Side-chain chemistry of a minibinder against a Methylobacterium carrier domain-containing protein

How do you cover exposed leucine, valine, methionine and proline side chains when serines and charged groups lie right beside them? Burying nonpolar surface is generally favorable, but a polar group that loses its water needs a new partner. That is the problem at this site on a carrier domain-containing protein from Methylobacterium.

The target sequence, which may be one domain of the protein: MPESSPPDVAARTASLVQGILAQKGIDRTPEADTILSEVGLTSLDLVNLMLAIEAEFDITIPASHLSPQSFRTLNTITEMVRAVRGTATLAA

The starting binder, 67 residues long: MSREERRKLEILKVEREGEIAAAKAMLRHPENFSEKNQRILRRYLKGFKKKYERVKRELERDDLENN

The binder meets the target with two helices. Each round alters the parent, meaning the best design so far, and every change is in the binder. All structures and outcomes here are computational estimates, and it would take experiments to confirm them.

Round 1. A22K and K51W go in together. Binder Ala22, on helix 1, rests against target Ser43 and Leu44, while Lys51, on helix 2, hydrogen bonds to the backbone of target Leu66. The pair scores below the parent and is dropped. The variant has no reliable placement on the target, and either crowding at position 22 or the altered chemistry at 51 could be responsible.

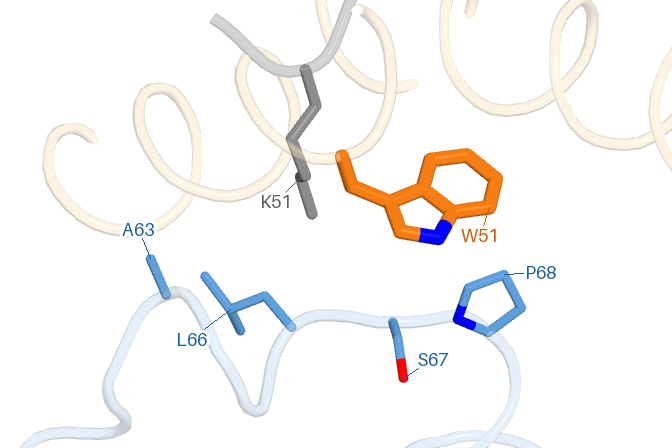
K51W near target Ala63, Leu66, Ser67 and Pro68, with the old side chain gray, the new one orange and target residues blue. In every panel, a dashed line is a polar contact in that particular model; the text follows the consensus of the predictions, so the two can differ.

Round 2. R16E is paired with R43K. Binder Arg16 on helix 1 only grazes target Pro68, whereas Arg43 on helix 2 forms a salt bridge with target Glu54. The result falls below the parent, which stays. With no trustworthy model of the complex, the charge reversal cannot be separated from the more conservative swap.

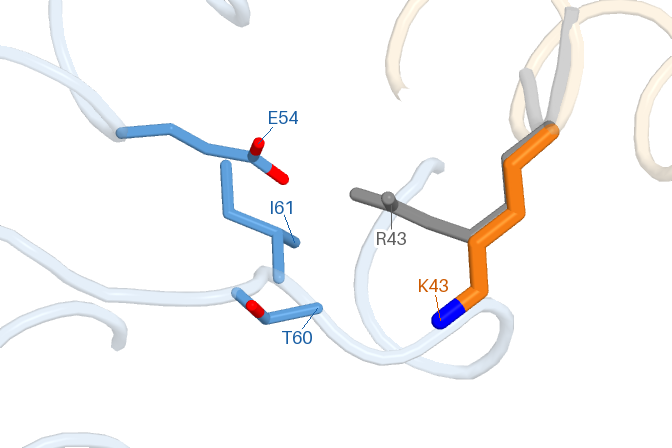
R43K, overlaid on the parent's pose, with target Glu54, Thr60 and Ile61.

Round 3. Y44F removes a hydroxyl from helix 2. Binder Tyr44 lies against target Met50, Leu51, Glu54 and Leu66, and hydrogen bonds to Glu54 and the Met50 backbone. This change scores above the parent and is carried forward. Phe44 keeps the same packing without the hydrogen bonds, which suggests that the ring does the useful work and that the hydroxyl does not repay the cost of leaving water.

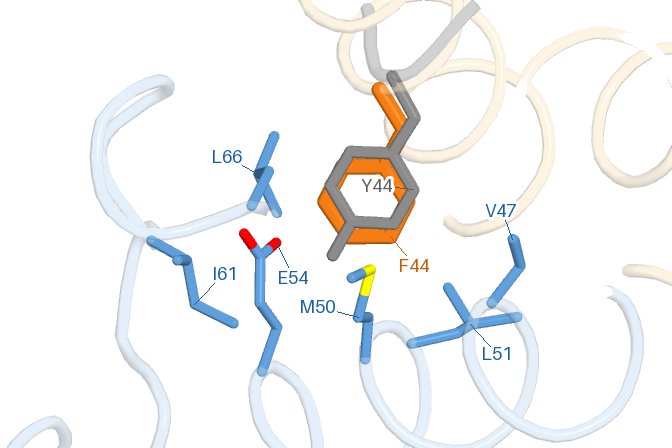
Y44F among target Val47, Met50, Leu51, Glu54, Ile61 and Leu66.

Round 4. F48Y adds a hydroxyl one turn along helix 2, where binder Phe48 sits on target Val47, Met50 and Leu66. It lands far below the parent, so Phe48 remains. No dependable pose emerges, but those neighbors all have nonpolar side chains and probably offer a hydroxyl little in return for burial.

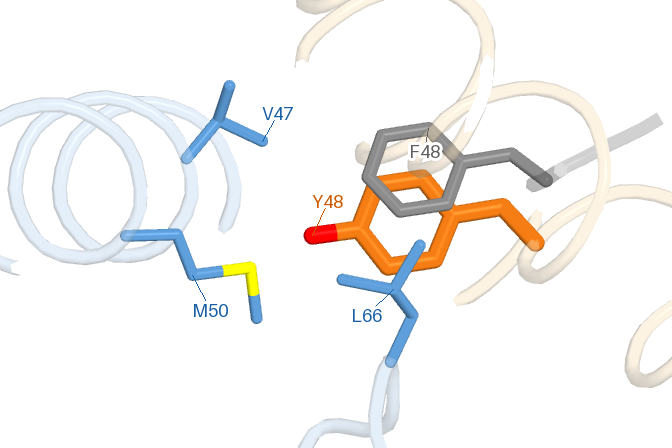
F48Y beside target Val47, Met50 and Leu66.

Round 5. A22I enlarges the binder alanine that meets target Ser43 and Leu44. The variant scores far below the parent and is set aside. Its placement is uncertain. A plausible reading is that helix 1 passes so close to the target here that a methyl group fits and a larger side chain, even a hydrophobic one, does not.

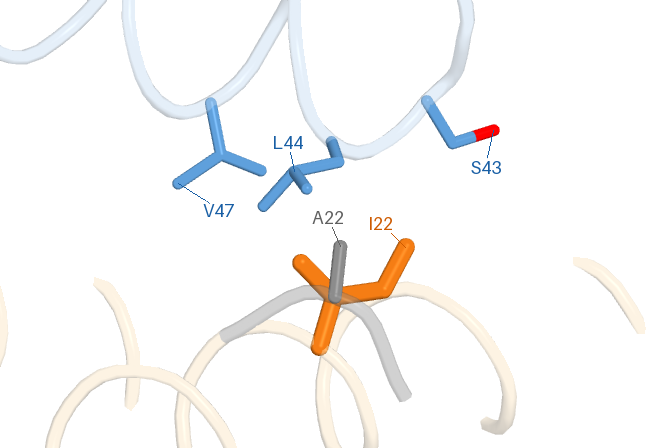
A22I next to target Ser43, Leu44 and Val47.

Round 6. M26I replaces the helix 1 methionine that lies across target Leu44, Val47 and Asn48. The parent is kept, as this change comes in far below it. The new contacts cannot be read with confidence. Isoleucine is shorter and branches near the backbone, so it may be unable to follow a surface that flexible methionine can reach.

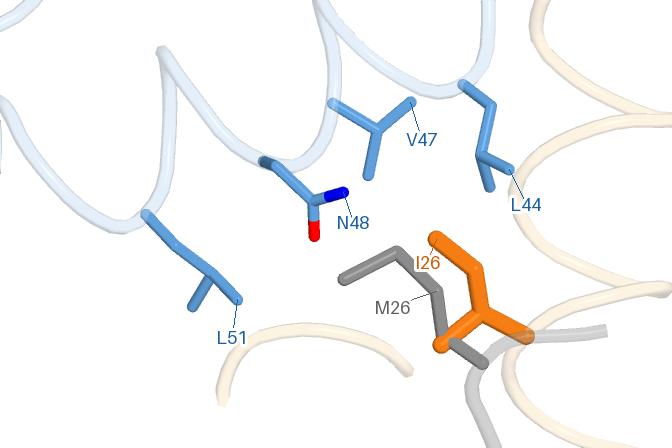
M26I with target Leu44, Val47, Asn48 and Leu51.

Round 7. R43K is now made alone. In the current parent, binder Arg43 pairs with target Glu54 and also hydrogen bonds to the backbone of target Ile61. Lysine scores far below the parent, and arginine stays. Although the variant gives no reliable pose, positive charge alone is evidently insufficient. Arginine's longer reach and broad guanidinium group probably let it serve both partners at once.

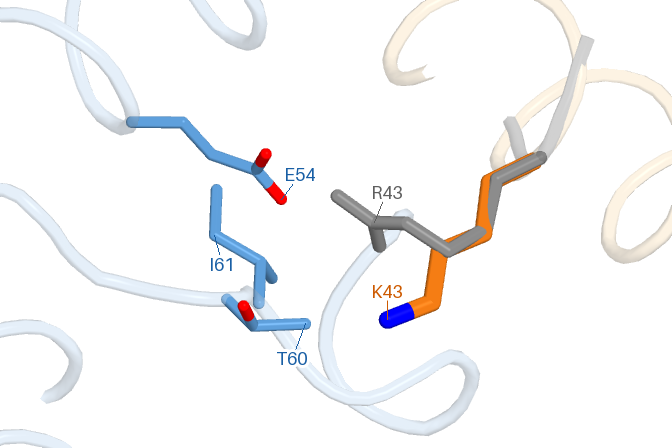
R43K, superimposed on the parent's pose, near target Glu54, Thr60 and Ile61.

Round 8. E19L and K51F each replace a charge with a hydrophobic group. Binder Glu19 on helix 1 brushes target Ser43, Val47, Leu66, Ser67 and Pro68, and binder Lys51 now only skims target Ala63, Leu66 and Ser67. Together they score far above the parent, and both are adopted. Leu19 settles against target Ser43, Leu46 and Pro68, Phe51 finds no consistent contact, and binder Phe33 loses its contact with target Leu51. The packing points toward Leu19 as a better match for this largely nonpolar patch, but the round does not isolate either change.

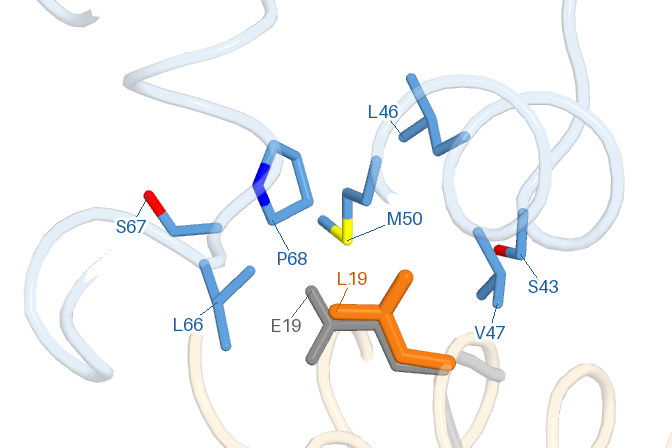
E19L among target Ser43, Leu46, Val47, Met50, Leu66, Ser67 and Pro68.

Round 9. K8E reverses a charge early in helix 1, where binder Lys8 has no lasting contact with the target. It scores about level with the parent and is not taken up. Glu8 makes no regular contact either, as might be expected of a position facing solvent.

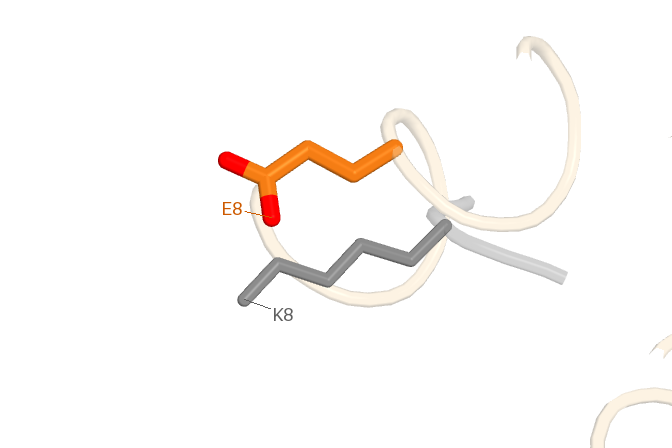
K8E, with no target residue near enough to be drawn.

Round 10. L19G strips away the binder side chain that covers target Ser43, Leu46 and Pro68. The design drops far below the parent, so Leu19 is retained. The complex can no longer be modelled with confidence. Lost packing is a likely cause, though glycine also tends to destabilize helices.

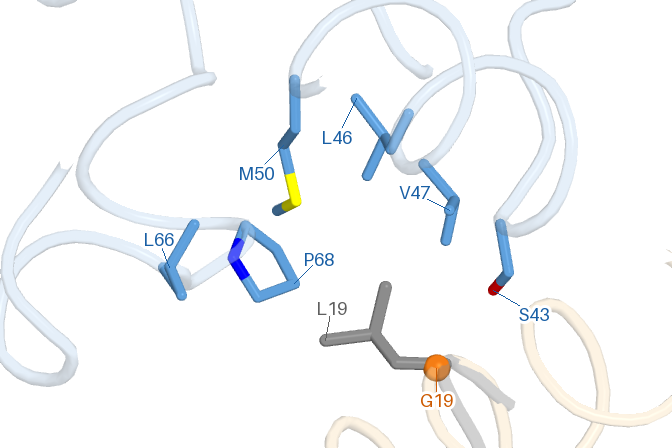
L19G, laid onto the parent's pose, with target Ser43, Leu46, Val47, Met50, Leu66 and Pro68.

Round 11. R16A shortens binder Arg16, which in this parent leans on target Ser67. Scoring far above the parent, the variant takes its place. Ala16 itself hardly reaches target Pro68, but contacts appear elsewhere: binder Glu15 forms a salt bridge with target Arg72, binder Phe44 reaches target Ile61, and binder Phe51 meets target Pro68. Removing a long, charged side chain may let both helices seat better against the target.

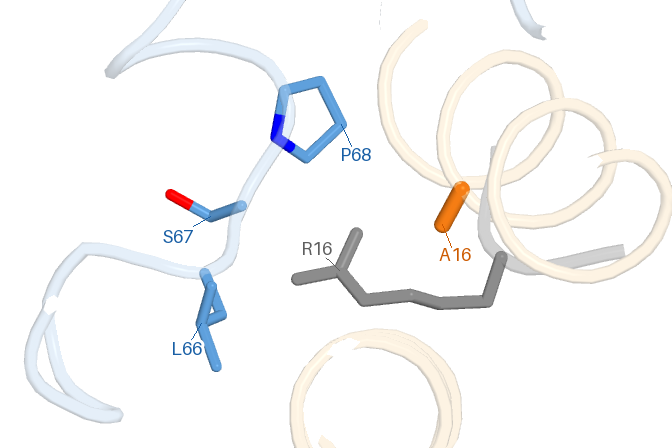
R16A near target Leu66, Ser67 and Pro68.

Round 12. I40V trims a carbon from binder Ile40, on helix 2, which touches target Leu51. The two designs come out roughly even, and the parent keeps isoleucine. Val40 still contacts Leu51, so the extra carbon seems to matter little.

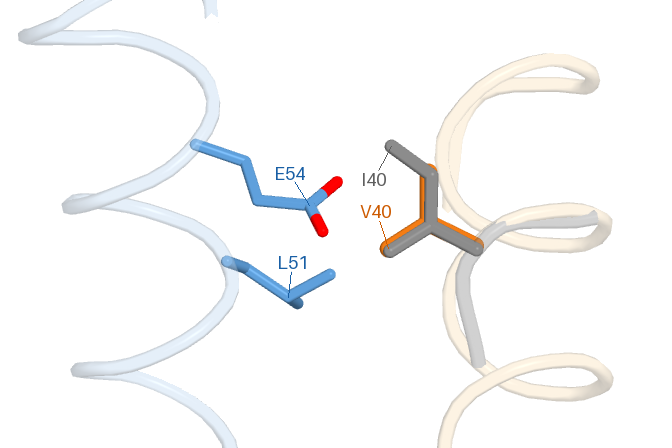
I40V beside target Leu51 and Glu54.

Round 13. F44W enlarges the binder ring that contacts target Met50, Leu51, Glu54, Ile61 and Leu66. Tryptophan scores below the parent and is not kept. Trp44 picks up target Val47 but gives up Ile61, while binder Leu19 loses target Ser43 and binder Phe48 loses target Val47. The bigger ring appears to make room for itself at the expense of other contacts.

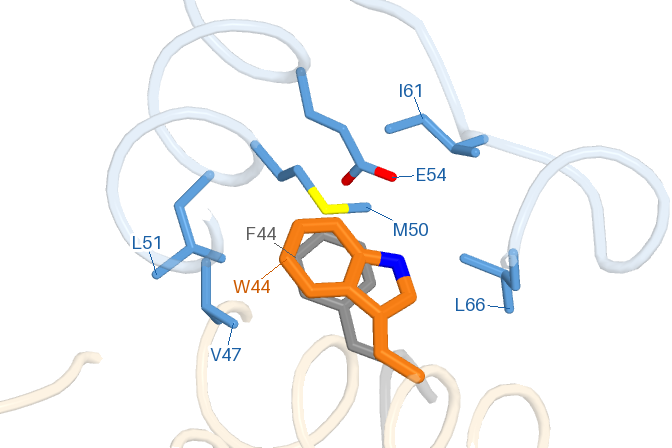
F44W among target Val47, Met50, Leu51, Glu54, Ile61 and Leu66.

Round 14. G47V and F48Y alter adjacent positions on helix 2. Binder Gly47 makes only glancing contact with target Leu66, and binder Phe48 covers target Val47, Met50 and Leu66. The combination ends up far below the parent and is discarded. The binder's new Val47 touches target Ala63 and Leu66, while Tyr48 lies along target Leu66, Ser67 and Pro68 and hydrogen bonds to the Ser67 backbone. Binder Ile40 gains target Glu54, and binder Phe44 trades target Leu51, Glu54 and Ile61 for target Val47. A hydroxyl that draws its ring off the nonpolar patch would agree with round 4, although the added valine may contribute too.

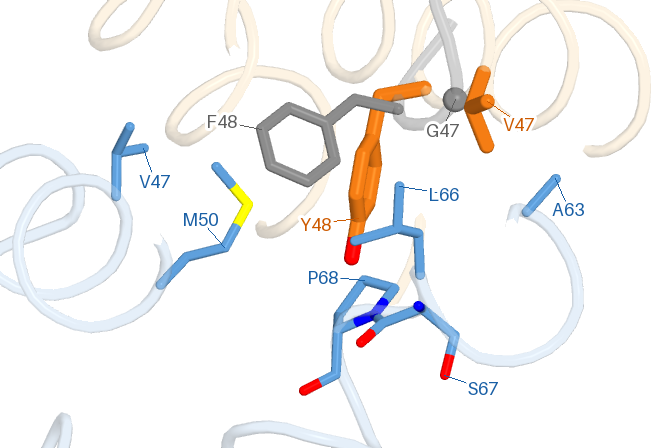
G47V and F48Y with target Val47, Met50, Ala63, Leu66, Ser67 and Pro68.

Round 15. E15F puts an aromatic ring on helix 1 in place of binder Glu15, which rests on target Pro68 and pairs with target Arg72. This scores below the parent, which stands. Phe15 contacts target Ser37, Leu46 and Pro68, but the salt bridge is gone and binder Asn37 loses target Leu51. The added packing apparently fails to make up for those losses.

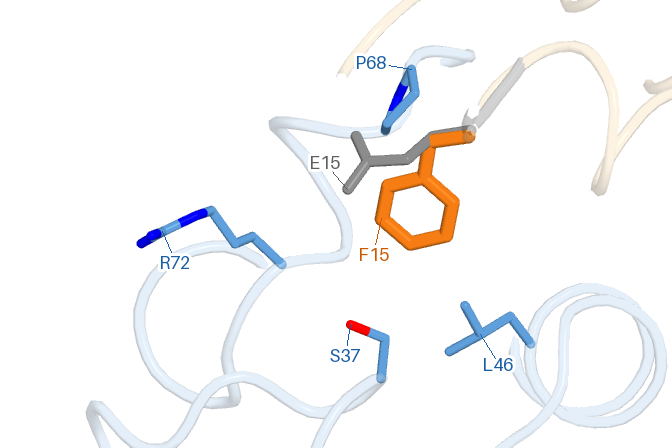
E15F near target Ser37, Leu46, Pro68 and Arg72.

Round 16. E15Y replaces the same glutamate, the partner of target Pro68 and Arg72, with a ring that can hydrogen bond. It too places below the parent, leaving Glu15 in place. Tyr15 keeps only the Pro68 contact, suggesting that a neutral hydroxyl is a poor substitute for a carboxylate opposite this arginine.

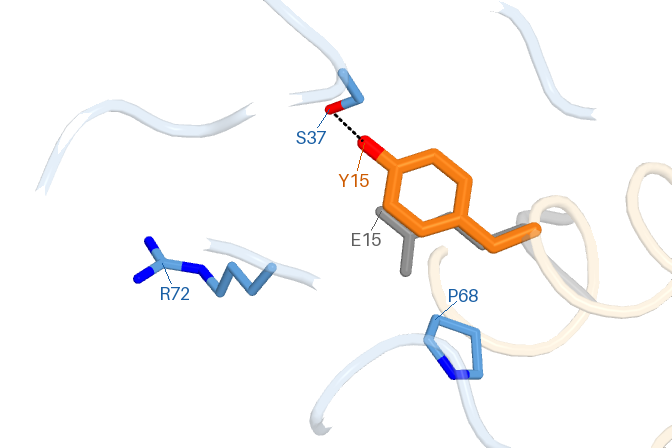
E15Y near target Ser37, Pro68 and Arg72.

Round 17. A16V adds a little bulk to binder Ala16, which is just within reach of target Pro68. There is little to choose between variant and parent, so alanine stays. Val16 makes fuller contact with Pro68 for no evident gain, which fits the idea that round 11 mainly reflects the removal of arginine.

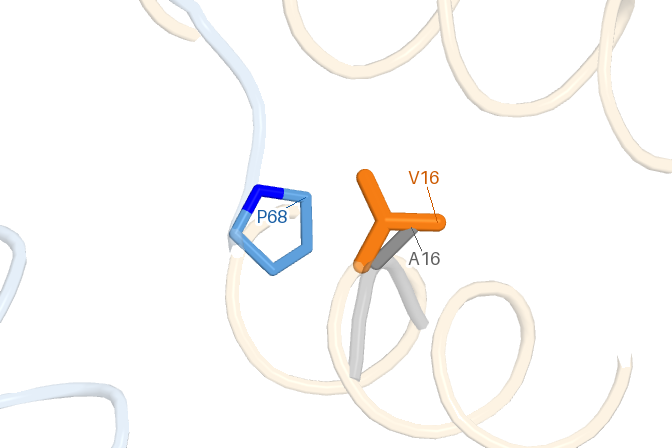
A16V beside target Pro68.

Round 18. L19A cuts binder Leu19, seated on target Ser43, Leu46 and Pro68, back to a methyl group. The change scores far below the parent and is rejected. Ala19 is left with a backbone hydrogen bond to target Ser43, and binder Glu15 loses its salt bridge with target Arg72. Binder Ile40 gains target Met50 and Glu54, while binder Phe44 exchanges target Leu51 and Glu54 for Leu46. Alanine suits helices well, so missing bulk is the simplest explanation for both this result and round 10.

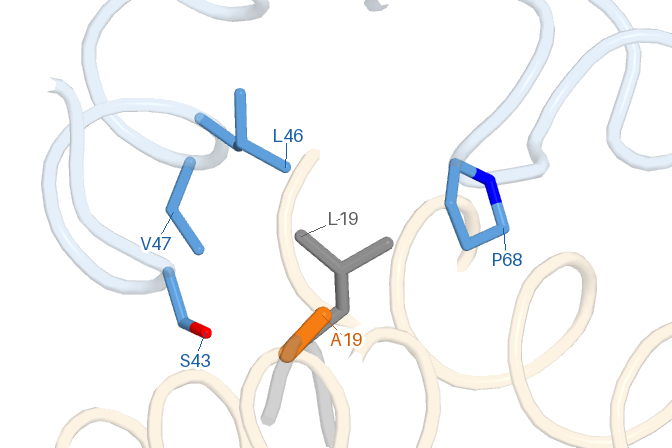
L19A with target Ser43, Leu46, Val47 and Pro68.

The best design overall is the one from round 11, carrying R16A, E19L, Y44F and K51F. It scores far above the start, and its interface is predicted with confidence.

Its sequence: MSREERRKLEILKVEAEGLIAAAKAMLRHPENFSEKNQRILRRFLKGFKKFYERVKRELERDDLENN

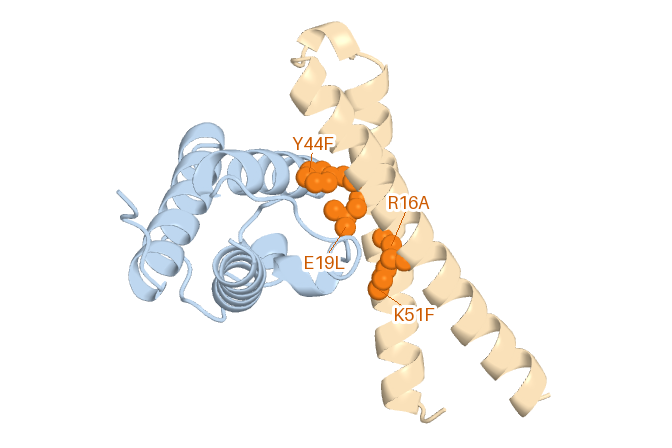
The whole final complex, with the target pale blue, the binder pale orange and side chains that differ from the start as orange spheres.

For this target, the predictions favor a closely fitted hydrophobic center. On helix 1, that means Leu19 against target Ser43, Leu46 and Pro68, a small Ala22 against target Ser43 and Leu44, and a flexible Met26 over target Leu44 and Val47. On helix 2, it means plain phenyl rings at 44 and 48 around target Met50 and Leu66. Charged partners flank this center, with binder Glu15 opposite target Arg72 and binder Arg43 engaging target Glu54 and the Ile61 backbone.

Binder position 16 does about equally well with alanine or valine, 40 with isoleucine or valine, and 8 with lysine or glutamate. In the final model, binder Phe51 lies on target Ser67, Pro68 and Gln69, binder Leu12 on target Pro68 and Gln69, and binder Asn37 and Leu41 on target Leu51, but no round isolates their contributions.

The predictions argue against shrinking the binder's Leu19, enlarging Ala22, putting isoleucine at 26, adding a hydroxyl at 44 or 48, or using tryptophan at 44. They also disfavor arginine at 16, lysine at 43 and an aromatic ring in place of Glu15.